The target was the maleylpyruvate isomerase N-terminal domain-containing protein from Micrococcales.

Target sequence: MTEHASQLCRQAQARLMHRVVQLTDKDIRSPSLLPDWTVGHVLTHLARNADAHSRRLSGALHGRDVPKYESGQEQRRNEIQEGSTRSAREIIADLNVSMSHLEEIFTQCTSSRVA

Starting nanobody, numbered sequentially: QVQLVESGGGLVQAGGSLRLSCAVSGRILSALDFGWFRQAPGKEREFVATIRWSDGNTLYADSVKGRFTISRDTAKNMVFLQMNSLKIEDTALYYCAVINSGQTGNRYNSEYYRYWGQGTQVTVSS

Predicted structure:
């Protein structure tokens, strides 16, 4: 039942965004627990993950074959590096938009039972 | 969610000009890029141009560079495509579409654009 999993995902995303919107530029530049990555890298990575899940879920909803990450792994890594240098405001906006889009696709999945 | 409505298409003679408009609405537009794609009959959808809402940064397909100009009006929430020196090969259905600005390496790739308008027809006659 995807409806229950969708609700848990939305709740987790809301908790994440609540904590993230308070972050400053100094926070964004701070080291993360991952080697060589700042908090900005981690948040940018989460945004790109949300985008990828949105593409795959939307494709599955409409019966389409959506390419996996394999051919775009270097490009995705470059996007994370570029994204990590942005201001906190920009990174937070990026993550908010990506999470909101994924949430919208989840809603379509729970309400679209008949085609 | 983002809504996109194109207008301004029509019939124009080769060498002429036409201006397409895309009315945009939605939250956090500053995190989005807005692009124009086109699709001629029997062909795949083709990238034309894209603009970043936040700073106006643009990218153009080589086939339109120097002839087409993409712009945006942040006060009126509009994206424009000014098309000059039109050629018969520019005949197509033109779509406005949106991508998250953070996907910087995929601004030209239609598969990464998540919301699309219905399209507006541009027909260039000899």

All structures and binding effects described here were predicted by computation, not measured experimentally.

In the presence of I28L+G102L, predicted binding was greatly diminished. Binder I28, in CDR1, had rested against target A93, N96 and V97, while G102, in CDR3, lay near target R48, E79, R86 and D94. The mutant could not be placed reliably, possibly because leucine crowded this charged site.

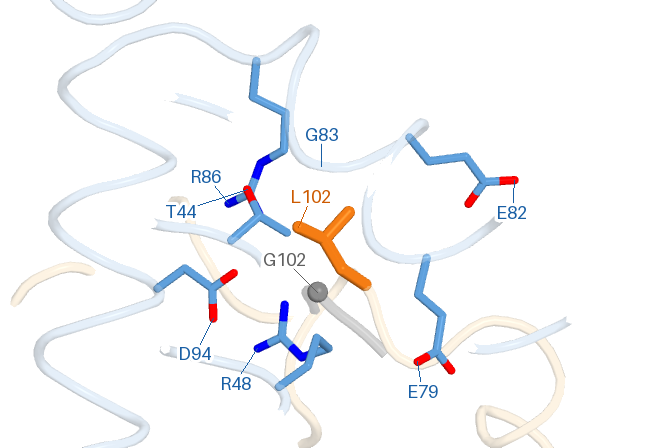
G102L beside target R48, E79, R86 and D94, with old side chains in gray, new ones in orange and target residues in blue. Throughout, dashed lines are the polar contacts of just the one model drawn; a bond that most other predictions lack is treated as absent in the text.

Modelled next, N100H+G102W looked like a major downgrade and had no dependable binding mode. N100, in CDR3, had hydrogen-bonded to target D94 and S98. Histidine may not have matched that geometry, and tryptophan added considerable bulk nearby.

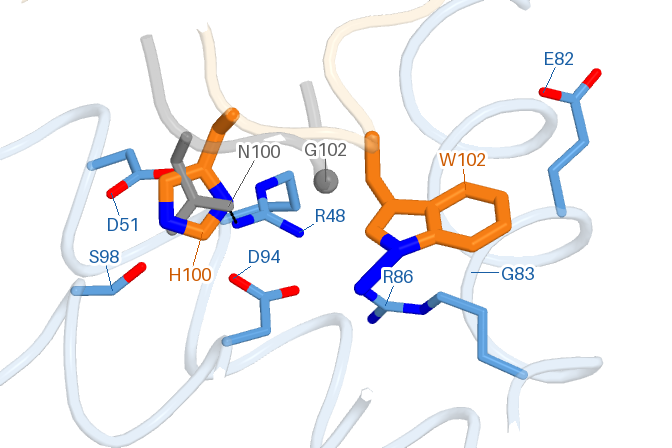
N100H+G102W with target R48, D51, R86, D94 and S98.

I28Y+Y112Q weakened the predicted affinity. Y28 kept contact with target N96 and V97 but lost A93. In CDR3, Y112 had lain against target R55, a favorable pairing of ring and cation, whereas glutamine only grazed R55 and E70. A new hydrogen bond from binder N106 to target Q75 evidently did not compensate.

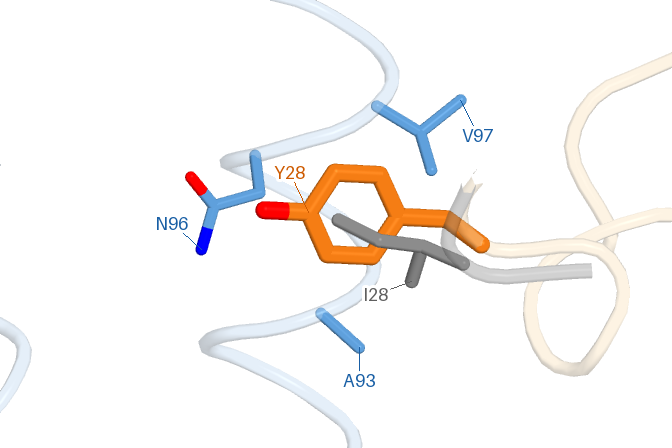
I28Y with target A93, N96 and V97.

T104V+Y112E was likely a severe setback, and its placement was uncertain. Valine lacked the hydroxyl through which binder T104 had bonded to target E82, while glutamate removed the ring beside target R55. Either loss could have contributed.

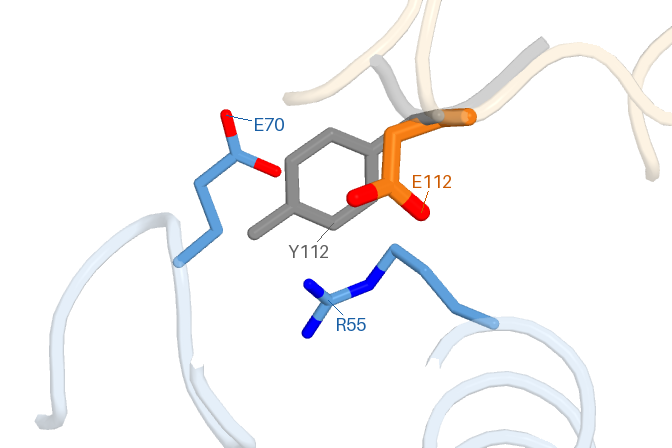
Y112E with target R55 and E70.

With I28L+A31F, modelled binding fell steeply and no clear arrangement emerged. The small A31, in CDR1, had fitted against target A93 and V97, where phenylalanine may have been too large. I28L had also been in the first mutant, so it could have shared responsibility.

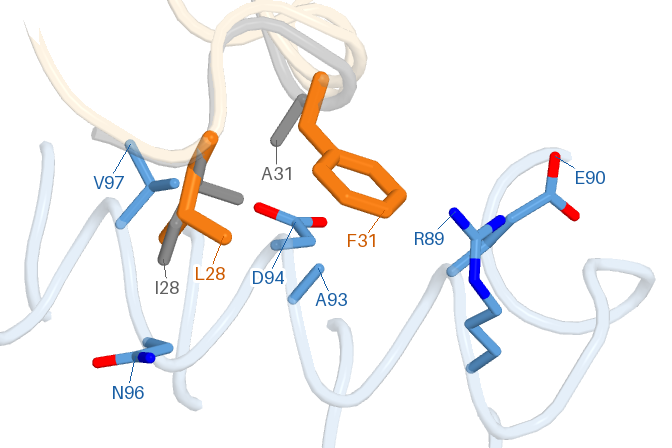
I28L+A31F with target A93, D94, N96 and V97.

In silico, Y108F+R114K looked like an upgrade, and it became the working design. In CDR3, R114 had touched target H101 and hydrogen-bonded to the V97 backbone. Lysine gave up that bond but lay against both residues and formed a salt bridge with target D51. Binder L32 and N100 gained contact with V97 as A31 lost it, and the binder's Q1 backbone bonded to target E104. Position 108 made no lasting contact in either form, so lysine was the more plausible, though unproven, contributor.

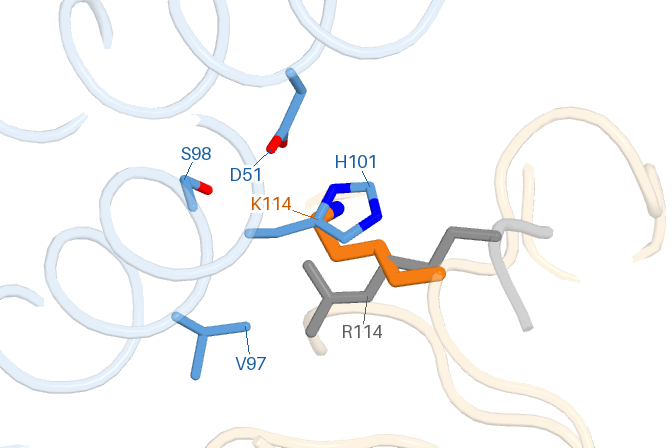
R114K with target D51, V97, S98 and H101.

N100D+Q103L sharply lowered the predicted affinity, leaving the complex poorly defined. Binder N100 had hydrogen-bonded to target D94 and S98, and Q103 had touched target R48 and bonded to D51. Both substitutions removed amide donors, and aspartate would also have placed a negative charge beside D94.

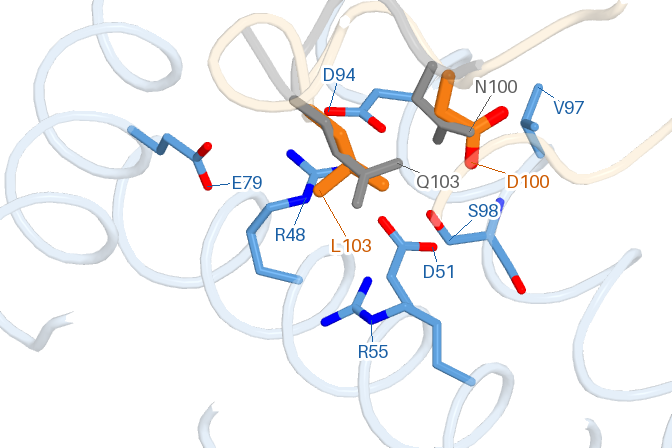
N100D+Q103L, overlaid on the earlier design's pose, with target R48, D51, D94 and S98.

Y112F+Y115F was predicted to be a large setback. F112 still met target R55, and F115, in CDR3, still met target H101, but the contact and hydrogen bond between Y115 and target E104 disappeared. Binder I28 also lost target V97, and the G105 backbone lost its bond to target Q75. Aromatic rings alone were apparently insufficient at this pair of positions.

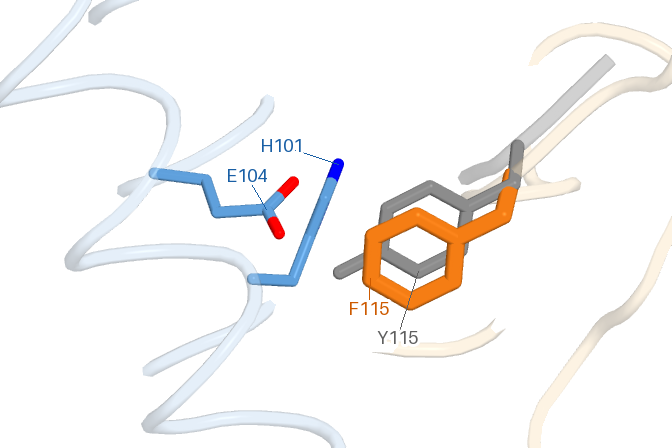
Y115F with target H101 and E104.

In the presence of I28N+Y112D, computed binding dropped markedly, with no trustworthy placement. Asparagine brought a polar group to the largely nonpolar target patch around A93 and V97. Aspartate, although opposite in charge to target R55, lacked the broad surface that tyrosine had offered it.

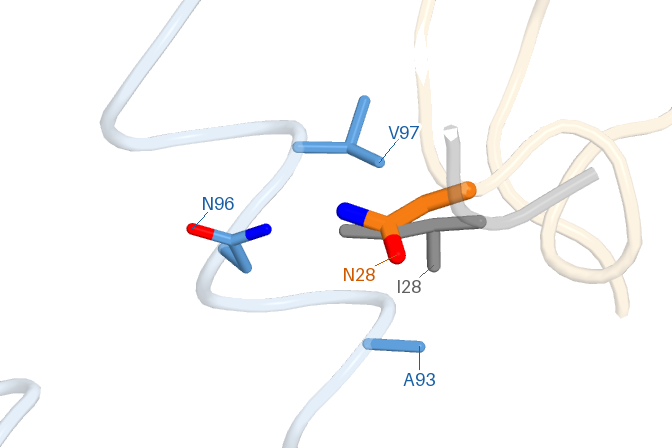
I28N with target A93, N96 and V97.

When modelled, T104S+E111G came out as an upgrade and was carried forward. Binder E111 had sat near the like-charged target E70, so glycine, which only brushed R55, probably relieved a repulsion. Binder Y112 also gained a hydrogen bond to the target S71 backbone. By then T104 only skimmed target E79 and E82, and serine made no persistent contact, although its contribution could not be separated.

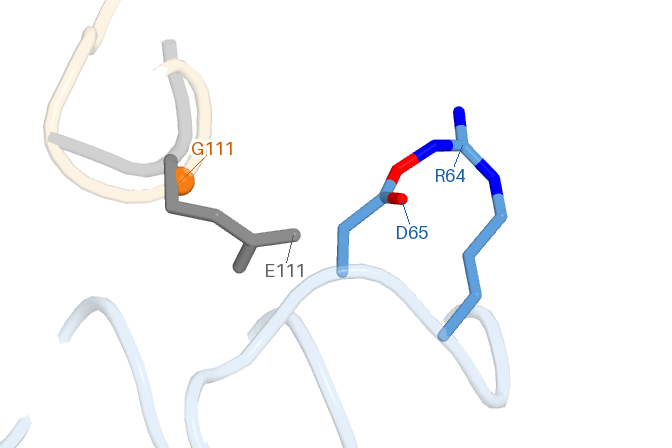
E111G with target R64 and D65.

G102T+Y115S greatly weakened the predicted affinity, and the mutant found no convincing orientation. Threonine added a branched side chain near target R48 and D94. Serine kept a hydroxyl but was probably too short to reproduce the contacts of Y115 with target H101 and E104.

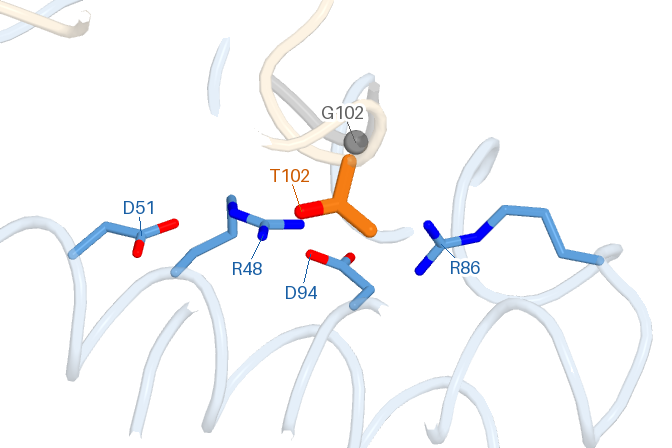
G102T, overlaid on the earlier design's pose, with target R48, D51, R86 and D94.

G102W+Y112L was likely another major setback, again without a reliable placement. Tryptophan put a large ring where glycine had approached target R48 and R86. Leucine could supply neither the aromatic face against target R55 nor the tyrosine hydroxyl for bonding near target S71.

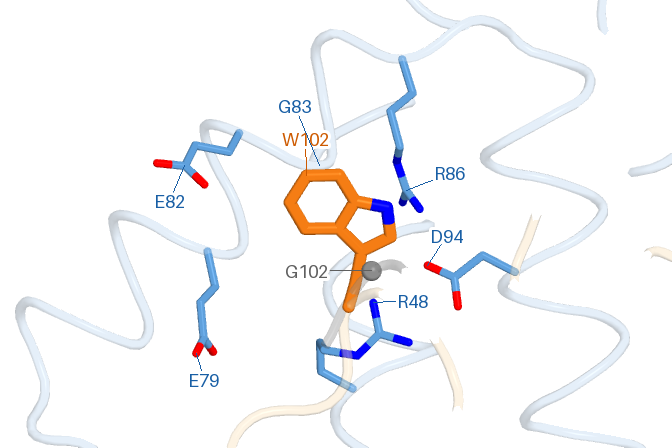
G102W with target R48, E79, R86 and D94.

With G102V+G105A, predicted binding was much reduced and the geometry remained unresolved. The G105 backbone had hydrogen-bonded to target Q75. Replacing both CDR3 glycines may have restricted the loop's shape or obstructed its approach. Every mutant altered at 102 had fared very poorly, although each carried a second substitution.

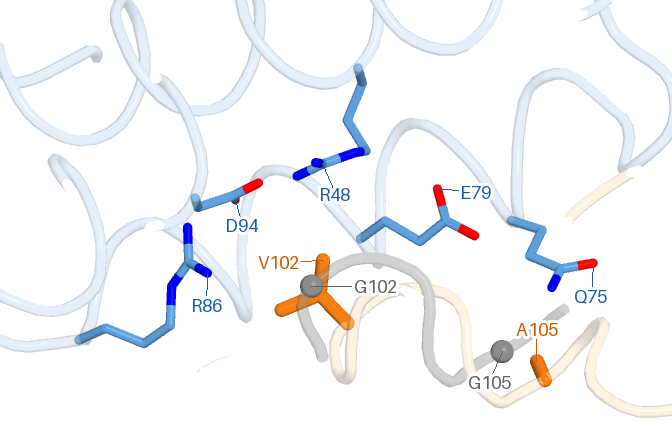
G102V+G105A with target R48, Q75, E79, R86 and D94.

L32F+K114W scored as a predicted upgrade and became the working design. F32, in CDR1, retained the contact with target V97. W114 stayed against target V97 and H101 but gave up the salt bridge to D51 and a backbone bond to H101. Binder N100 exchanged its bonds to target D94 for one to D51, A31 regained V97, and I28 lost A93. Broader aromatic cover of the V97 patch may have outweighed the losses, and a positive charge at 114 was evidently dispensable.

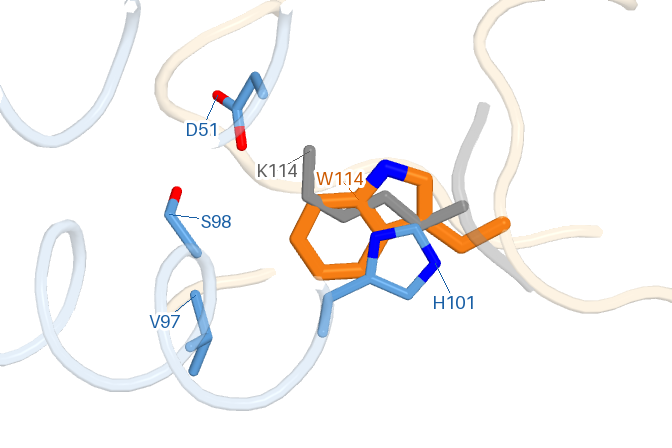
K114W with target D51, V97, S98 and H101.

Q103S+Y115F reduced the computed affinity. Binder Q103 had rested against target D51 and hydrogen-bonded to R55, whereas the shorter serine only grazed R48, D51 and E79. F115 again kept target H101 and lost E104. Bonds gained from the binder's G105 backbone to target Q75 and from N106 to target E79 apparently did not offset these losses.

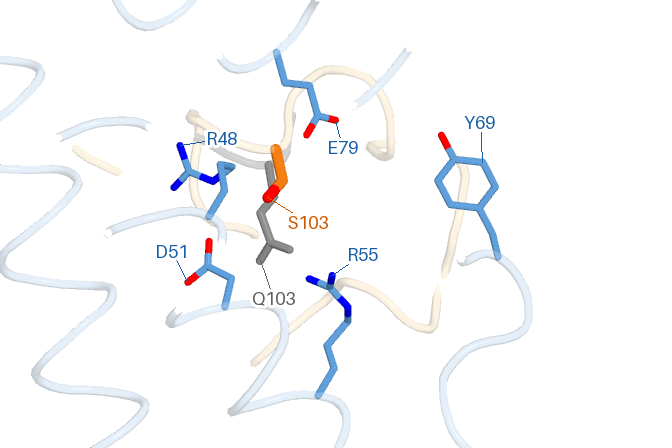
Q103S with target R48, D51, R55 and E79.

The best design carried L32F+T104S+Y108F+E111G+R114W. It was predicted to bind far better than the starting nanobody, and its interface was modelled with confidence.

Final sequence: QVQLVESGGGLVQAGGSLRLSCAVSGRILSAFDFGWFRQAPGKEREFVATIRWSDGNTLYADSVKGRFTISRDTAKNMVFLQMNSLKIEDTALYYCAVINSGQSGNRFNSGYYWYWGQGTQVTVSS

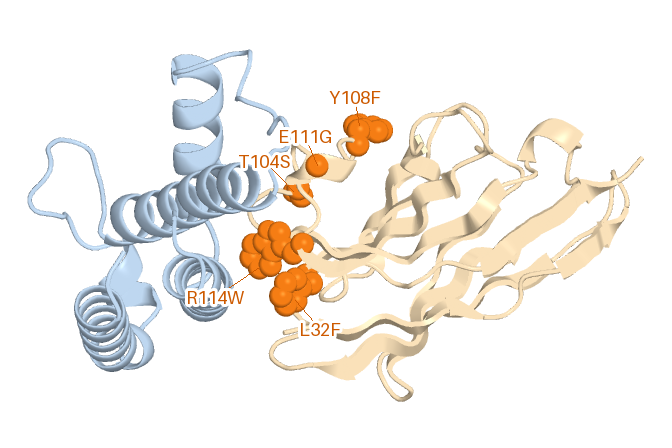
The final complex, with the target in pale blue, the binder in pale orange and side chains that differ from the start as orange spheres.

Because substitutions were always paired, preferences at single positions remained inferences. The predictions favored nonpolar cover of the target helix bearing A93, V97 and H101, supplied by isoleucine at binder position 28, a small alanine at 31 and aromatic rings at 32 and 114. They favored neutral amides at 100 and 103, bonding to target D51, S98 and R55. Tyrosine was preferred at 112, against target R55, and at 115, where the ring met target H101 and the hydroxyl could bond to E104. The predictions argued against adding a side chain at 102, enlarging 31 or 105, replacing either tyrosine, and placing acidic residues at 100, 111 or 112.